A methionine lies at the heart of this site on galectin, offering its backbone for hydrogen bonds and its greasy side chain for packing. Galectin, a sugar-binding protein, is our target, and our binder is a nanobody. All the structures and binding outcomes we discuss come from computation, and none from experiment.

Here is the target: MRIRGVVSEKAGRFHVNLLCSEEKDADNALHFNPRLDQSVVVFNTKKGGAWGKEERGRGNPFHHGQPFEVFLIATEKGFKAVIGDAEHHHFLYRIQPEHVRVMEVGGDLQLESVKIF

And here is the starting nanobody: EVQLVESGGGLVQPGGSLTLSCAASGFTVSGYYMAWYRQAPGKKRELVAAIGIGSLKFYMDSVKGRFTISRDNAKNSVYLQMNSLRAEDTAVYYCARLDLGNPDGNSWGQGTLVTVSS

In silico complex, binder last:
Amino acid sequence: MRIRGVVSEKAGRFHVNLLCSEEKDADNALHFNPRLDQSVVVFNTKKGGAWGKEERGRGNPFHHGQPFEVFLIATEKGFKAVIGDAEHHHFLYRIQPEHVRVMEVGGDLQLESVKIF
Amino acid sequence: EVQLVESGGGLVQPGGSLTLSCAASGFTVSGYYMAWYRQAPGKKRELVAAIGIGSLKFYMDSVKGRFTISRDNAKNSVYLQMNSLRAEDTAVYYCARLDLGNPDGNSWGQGTLVTVSS
């Protein structure tokens, strides 16, 4: 999955969710959450209504008002996040990627394109 | 020749519902990623929802739970069911056939106007 967009000038946060259904409280196989207000990128799952343990990538590669390109790659062992040309984090599966049915993007970004492999 | 024809736009009150239709010709919708974009006056065109070759769907979070994208392969058509409409949903809505990773290669319809006003 490739996502291209521009981070809003006054961005706090944006997110990508890989959801297991269209249901309101669907399990979330990956919550990918860049937090410019905290200078961190957070990774988590939501299972049965409960968040798991947060994982954090090193640093914050996202900048206010700047374009970005993110790859979220389902590998054999986990989701690999590649931001720009560098691997940022490798999030081991807690929910298998075959259960993903819905992708959701929201927050303080202007989404330009999404490609799913 | 690839053609996309949108219909179903109109004037609706806040909280109302509309169903947008996109009739495709010149290709089979089941073989492509199909999308709905919208453009409000003075704003950039934004992706609202998309449906992949399988059953995989994409939504902006501002519309998830209110809008549903679907595909009818027998009618070679794509739909956007819009519920709980708000004033901020007012825009021209465009159906698109996505070119894989290159928005400049997308095929577009002419758009259908949706106005949400009391």

Numbering runs sequentially along each chain and follows no antibody scheme. That methionine is the target's Met103. Binder residues 57, 59 and 61 pair backbone to backbone with the target from Arg101 to Val105, while the binder's CDR1 and CDR3 loops reach target Ile116 and Lys115. Each mutant is made from the best design so far and compared with it.

## Mutant 1: F58W/L100V

We begin with F58W/L100V, a large predicted loss. Binder Phe58, in CDR2, sits among the target's Met103, Val105, Leu111 and Val114, and binder Leu100, in CDR3, rests on target Lys115. The mutant cannot be placed reliably. Tryptophan may be too bulky for that hydrophobic patch, though the shorter valine could also contribute.

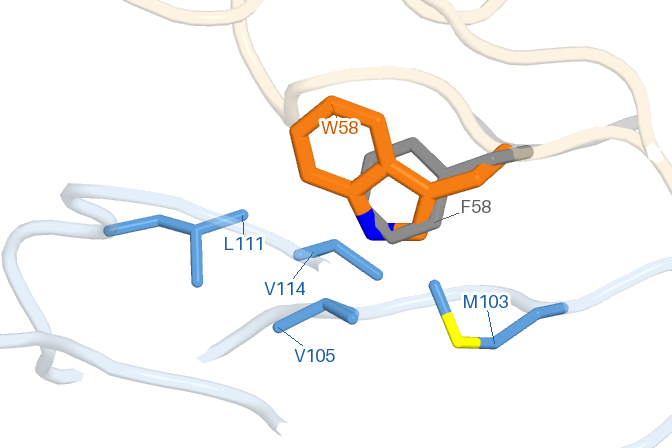
F58W, with the old side chain in gray, the new one in orange, and target Met103, Val105, Leu111 and Val114 in blue. In every panel, a dashed line is a polar contact in that particular model; the text counts only contacts that most of the models share.

## Mutant 2: L56F/D104A

L56F/D104A ranks lower, so the starting design stays. Binder Leu56, in CDR2, lies against the target's Val100, Arg101, Met103 and Ile116, whereas binder Asp104, in CDR3, has no lasting partner on the target. With the new binding arrangement uncertain, the contacts cannot tell us which edit is responsible.

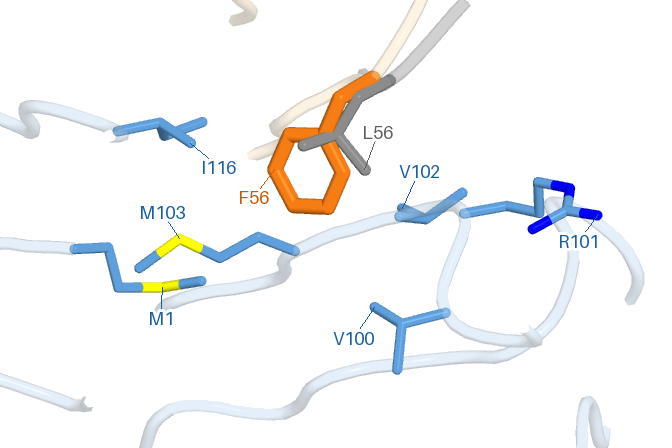
L56F beside target Val100, Arg101, Met103 and Ile116.

## Mutant 3: L100F/G101D

In CDR3, L100F/G101D is predicted to be advantageous. Binder Phe100 keeps leucine's contact with target Lys115 and also reaches Val114. Binder Gly101 only grazed the target's Arg2, Arg4 and Lys115, but aspartate forms a salt bridge with that lysine. An acid plausibly suits this basic corner, although the added packing may matter too. We carry both edits forward.

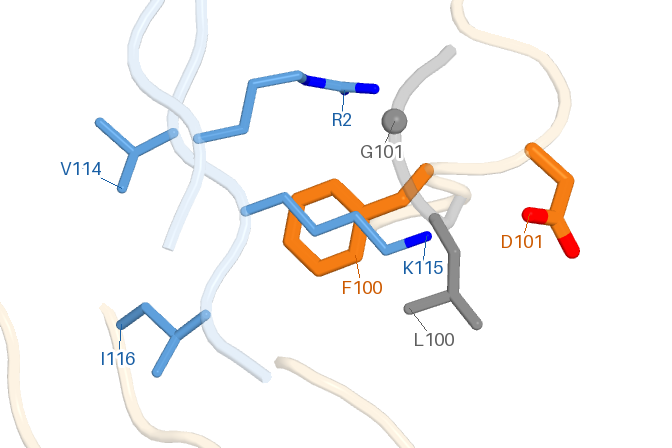
L100F/G101D with target Arg2, Val114, Lys115 and Ile116.

## Mutant 4: Y33L/Y59M

Y33L/Y59M ranks far worse. Binder Tyr33, in CDR1, touches target Ile116 and hydrogen-bonds to its backbone. Binder Tyr59, in CDR2, hydrogen-bonds to target Glu22 and leans on Val102. No dependable complex emerges for the mutant, but neither new side chain can form a hydrogen bond, which may explain the loss.

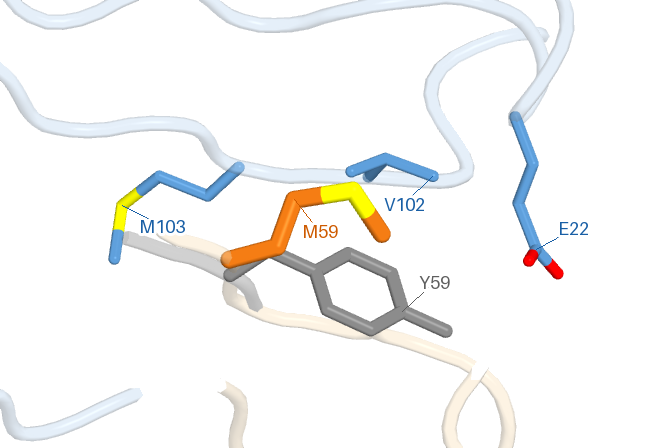
Y59M near target Glu22, Val102 and Met103.

## Mutant 5: L56F/F100R

L56F/F100R is predicted to be tolerated, ranking about level. At binder position 56, phenylalanine gives up target Val100, adds Val102 and Met103, and keeps Arg101 and Ile116. At binder position 100, packing against target Val114 and Lys115 gives way to a backbone hydrogen bond with Lys115. The changes may offset each other, and neither is kept.

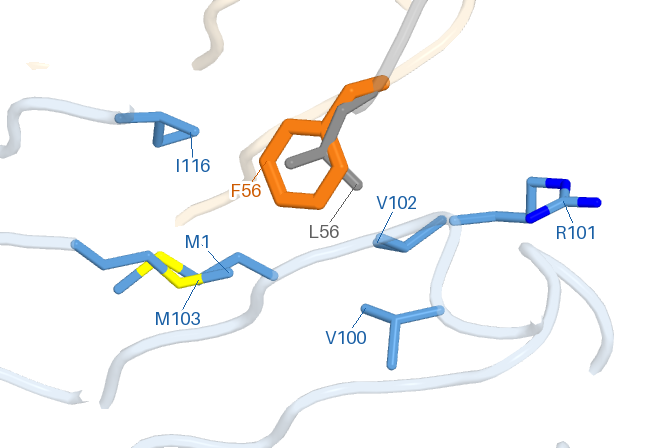
L56F among target Arg101, Val102, Met103 and Ile116.

## Mutant 6: Y33N/S55N

With Y33N/S55N we get a predicted gain. Binder Asn33 keeps the hydrogen bond to the backbone of target Ile116, without tyrosine's packing. Binder position 55, in CDR2, only brushes target Arg101 before and after.

Elsewhere, target Val114 gains contact with binder Leu47 and loses it with binder Phe100. Binder Phe58 reaches target Met1, and binder Asp61 comes near the like charge of target Glu104. These mixed shifts offer no single explanation. Both edits join the best design so far.

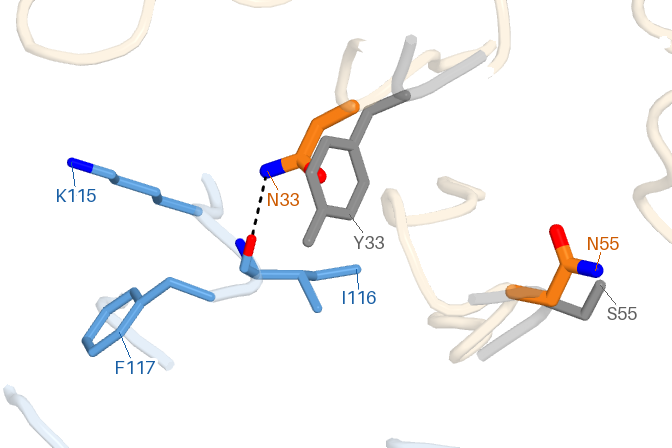
Y33N/S55N with target Lys115, Ile116 and Phe117.

## Mutant 7: K57F/Y59W

K57F/Y59W, in CDR2, is predicted to be very damaging. Binder Lys57 and Tyr59 both pair with the target's backbone and hold its Glu22, by a salt bridge and a hydrogen bond respectively. The mutant's placement is uncertain. Removing the charge and the hydroxyl, while adding bulk, probably disturbs this closely fitted stretch.

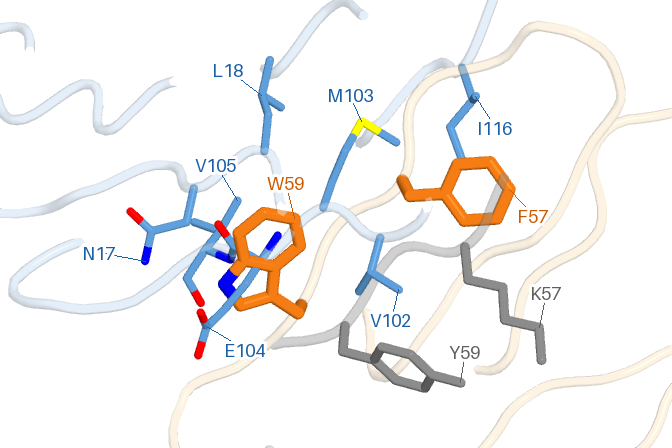
K57F/Y59W laid onto the earlier design's pose, with target Asn17, Leu18, Val102, Met103 and Glu104.

## Mutant 8: N33F/F100K

N33F/F100K ranks worse. Binder Phe33 touches target Ile116 but cannot make asparagine's hydrogen bond. Binder Lys100 trades phenylalanine's packing against target Lys115 for a backbone hydrogen bond. Either exchange could account for the loss, and we keep neither.

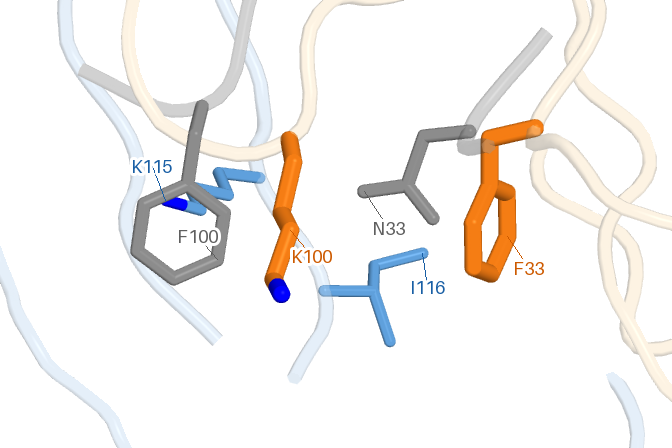
N33F/F100K beside target Lys115 and Ile116.

## Mutant 9: N33Y/D101R

N33Y/D101R brings a large predicted loss. The binder's restored Tyr33 rests on target Ile116, this time without a hydrogen bond. Binder Asp101 had a salt bridge to target Lys115 and a backbone hydrogen bond to Arg4, and its replacement finds no stable partner. Binder Asp61 also stops packing against target Val105. The missing polar links are a likely cause.

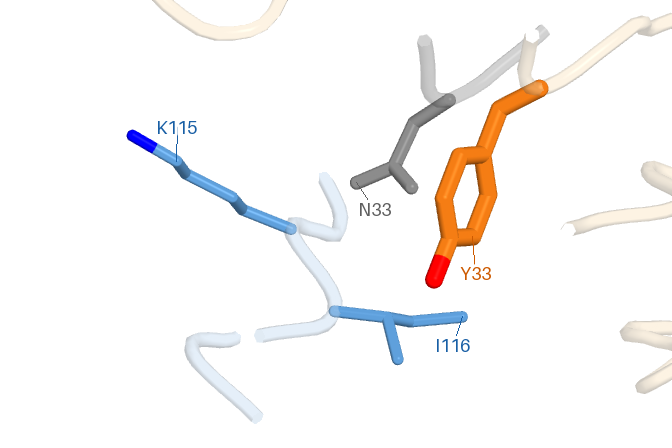
N33Y next to target Lys115 and Ile116.

## Mutant 10: N55Q/F58H

Next is N55Q/F58H, which ranks much lower. Binder Asn55 hardly meets the target, while binder Phe58 nestles among the target's Met1, Met103, Val105, Leu111 and Val114. We have no trustworthy structure for the mutant. A polar histidine in that oily patch is the natural suspect, though the edit is not tested alone.

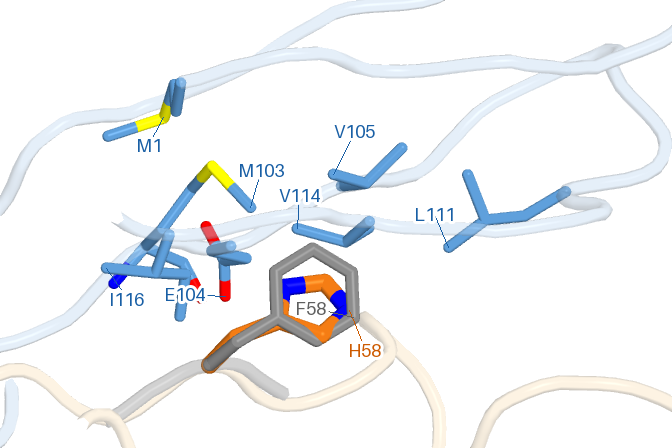
F58H among target Met1, Met103, Val105, Leu111 and Val114.

## Mutant 11: N33K/L56V

N33K/L56V is predicted to be damaging. Binder Lys33 preserves the hydrogen bond to the backbone of target Ile116. Binder Val56 still touches target Arg101 but loses Met103 and Ile116, and binder Asp61 loses its packing against target Val105. This suggests that valine is too short here, without ruling out a cost from lysine.

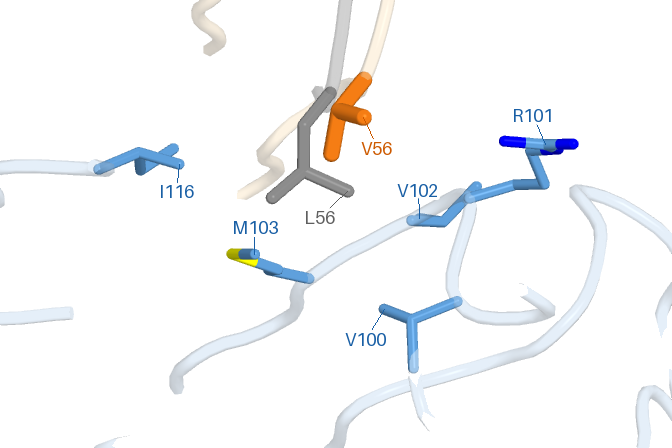
L56V with target Arg101, Met103 and Ile116.

## Mutant 12: K57Q/F100L

For K57Q/F100L, the predicted loss is large. Binder Gln57 retains the backbone pairing, but the salt bridge to target Glu22 becomes a hydrogen bond, and binder Tyr59 loses its own bond to that glutamate. Binder Leu100 makes a backbone hydrogen bond to target Lys115 in place of packing. The loosened hold on Glu22 seems the likelier cause.

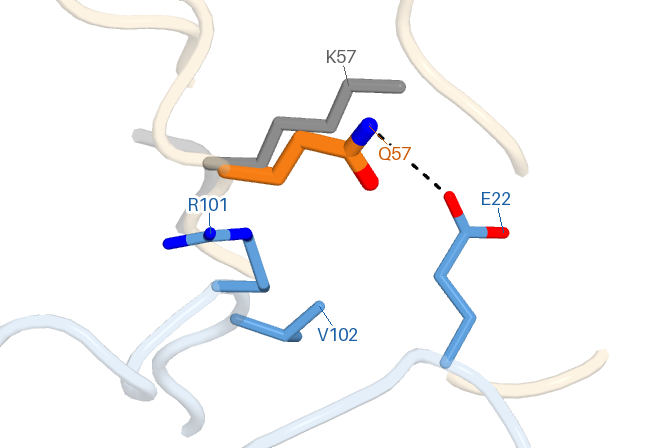
K57Q near target Glu22, Arg101 and Val102.

## Mutant 13: G52Y/D101R

G52Y/D101R leaves the ranking about unchanged. Binder Gly52, in CDR2, scarcely reaches target Ile116, whereas tyrosine lies against Met103 and Ile116 and hydrogen-bonds to the backbone of Val114. The binder's new Arg101 loses aspartate's bonds and only skims target Arg2 and Lys115. Binder Asn33, Phe58 and Phe100 also shed contacts. Tyrosine may compensate for these losses, but the mutant is not adopted.

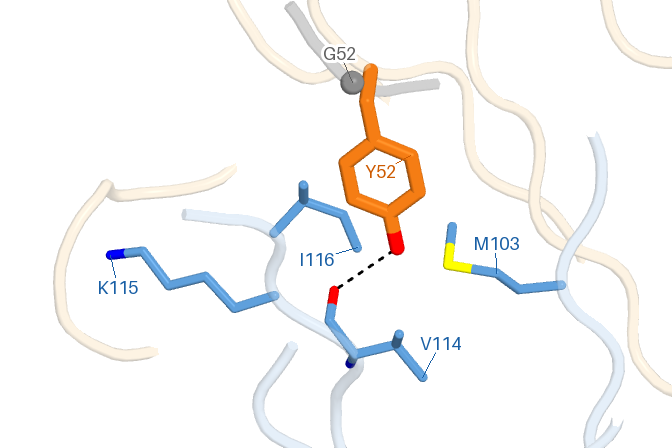
G52Y beside target Met103, Val114, Lys115 and Ile116.

## Mutant 14: N33Y/D101G

N33Y/D101G restores two starting residues and ranks far lower. Binder Tyr33 again replaces a hydrogen bond to target Ile116 with packing, and binder Gly101 lets go of target Arg4 and Lys115. The resemblance to mutant 9 suggests that charge repulsion is not needed to explain that result, since losing asparagine and aspartate together may suffice.

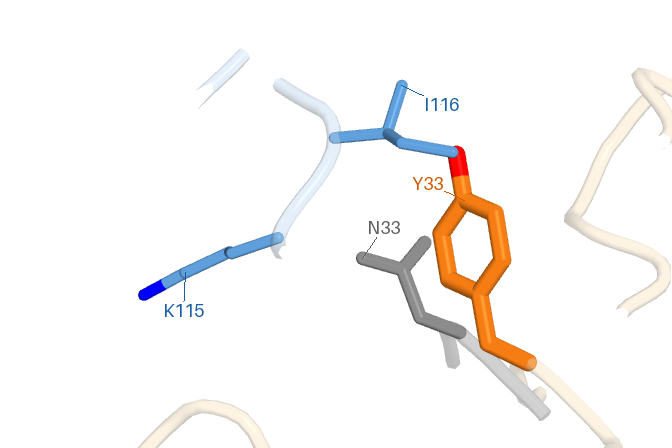
N33Y with target Lys115 and Ile116.

## Mutant 15: F58M/F100L

F58M/F100L ranks higher and becomes the best design so far. Binder Met58 keeps target Met103, Val105 and Leu111 while releasing Met1 and Val114. Binder Leu100 stays against target Lys115 and adds a backbone hydrogen bond to Arg2. Meanwhile, binder Leu47 gains target Ser113, binder Leu56 trades target Arg101 for Met1, and binder Asp61 no longer has its charge close to target Glu104.

Flexible, nonpolar methionine may let the interface settle, though we cannot separate the two edits. Seeing F100L here also strengthens the case against K57Q in mutant 12.

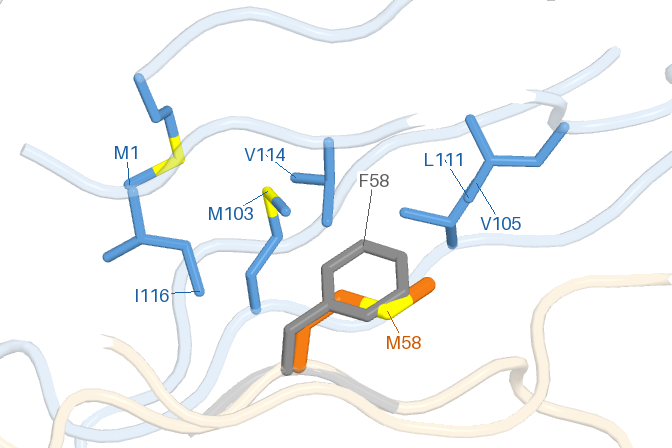
F58M among target Met1, Met103, Val105, Leu111 and Val114.

## Mutant 16: L100Y/D101Y

L100Y/D101Y gives a predicted loss. Binder Tyr100 rests on target Lys115 and makes a backbone hydrogen bond there, but the bond to Arg2 goes. Binder Tyr101 loses the bond to target Arg4 and merely grazes Arg2, while binder Leu56 shifts from target Met1 to Val100 and Arg101. Adjacent rings may fit this basic corner poorly.

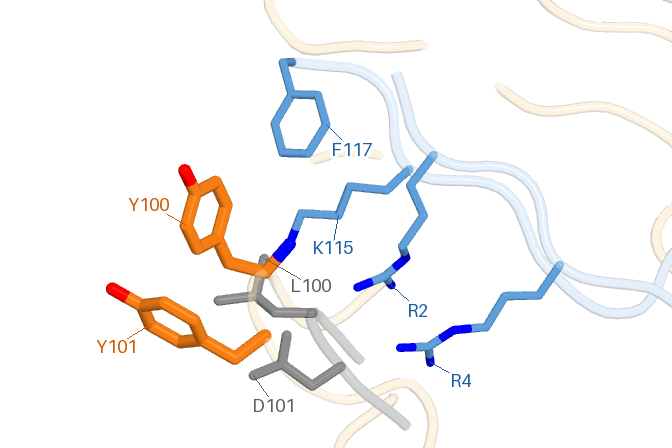
L100Y/D101Y with target Arg2, Arg4, Lys115 and Phe117.

## Mutant 17: G52R/N102R

G52R/N102R is predicted to be strongly damaging. Binder Arg52 reaches further than glycine, pressing on target Ile116 and bonding to the backbone of Phe117. Binder position 102, in CDR3, loses its faint touch on target Arg4. Packing shifts around binder Leu47, Leu56 and Met58, and binder Tyr37 loses its hydrogen bond to the backbone of target Glu112. Added positive charge near a basic surface may outweigh the new contacts.

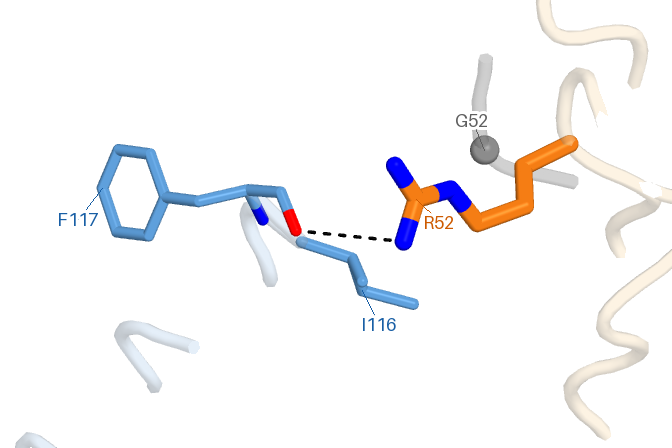
G52R next to target Ile116 and Phe117.

## What this target wants

The best design overall is mutant 15, which ranks far better than the start. It carries Y33N/S55N/F58M/G101D, with position 100 back at leucine.

Here is its sequence: EVQLVESGGGLVQPGGSLTLSCAASGFTVSGYNMAWYRQAPGKKRELVAAIGIGNLKMYMDSVKGRFTISRDNAKNSVYLQMNSLRAEDTAVYYCARLDLDNPDGNSWGQGTLVTVSS

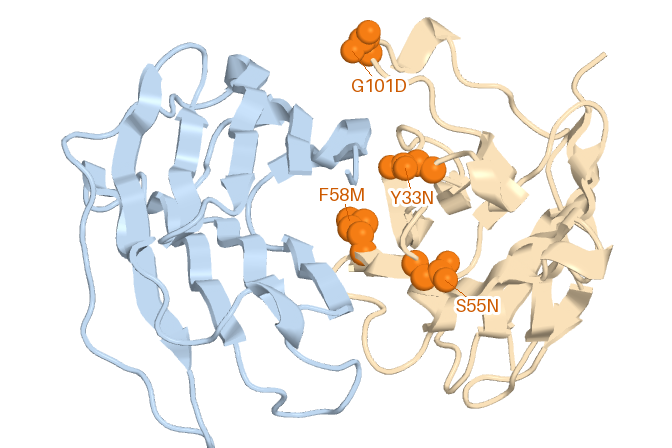
The whole final complex, with the target in pale blue, the binder in pale orange, and side chains that differ from the start as orange spheres.

The predictions favor a binder that pairs its backbone with the strand around target Met103, through positions 57, 59 and 61. In the confidently modelled final complex, binder Lys57 and Tyr59 also hold target Glu22, and binder Asp61 bonds to target His15. The binder's framework adds support through Tyr37, Leu47, Met60 and Lys64.

Beside that pairing, they favor hydrophobic side chains of moderate size: methionine at binder position 58, with phenylalanine also workable, and leucine's reach at 56. Toward the edge, they favor a small hydrogen-bonding residue, asparagine, at binder position 33, leucine or phenylalanine at 100, and aspartate at 101. That aspartate faces basic target residues, although in the final complex it keeps only its backbone bond to target Arg4.

The predictions discourage removing the charge at binder position 57, replacing Tyr59, putting tryptophan or histidine at 58, shortening 56, adding arginines at 52 and 102, or giving up Asn33 and Asp101 together. Because every mutant pairs two edits, each preference at a single position remains an inference.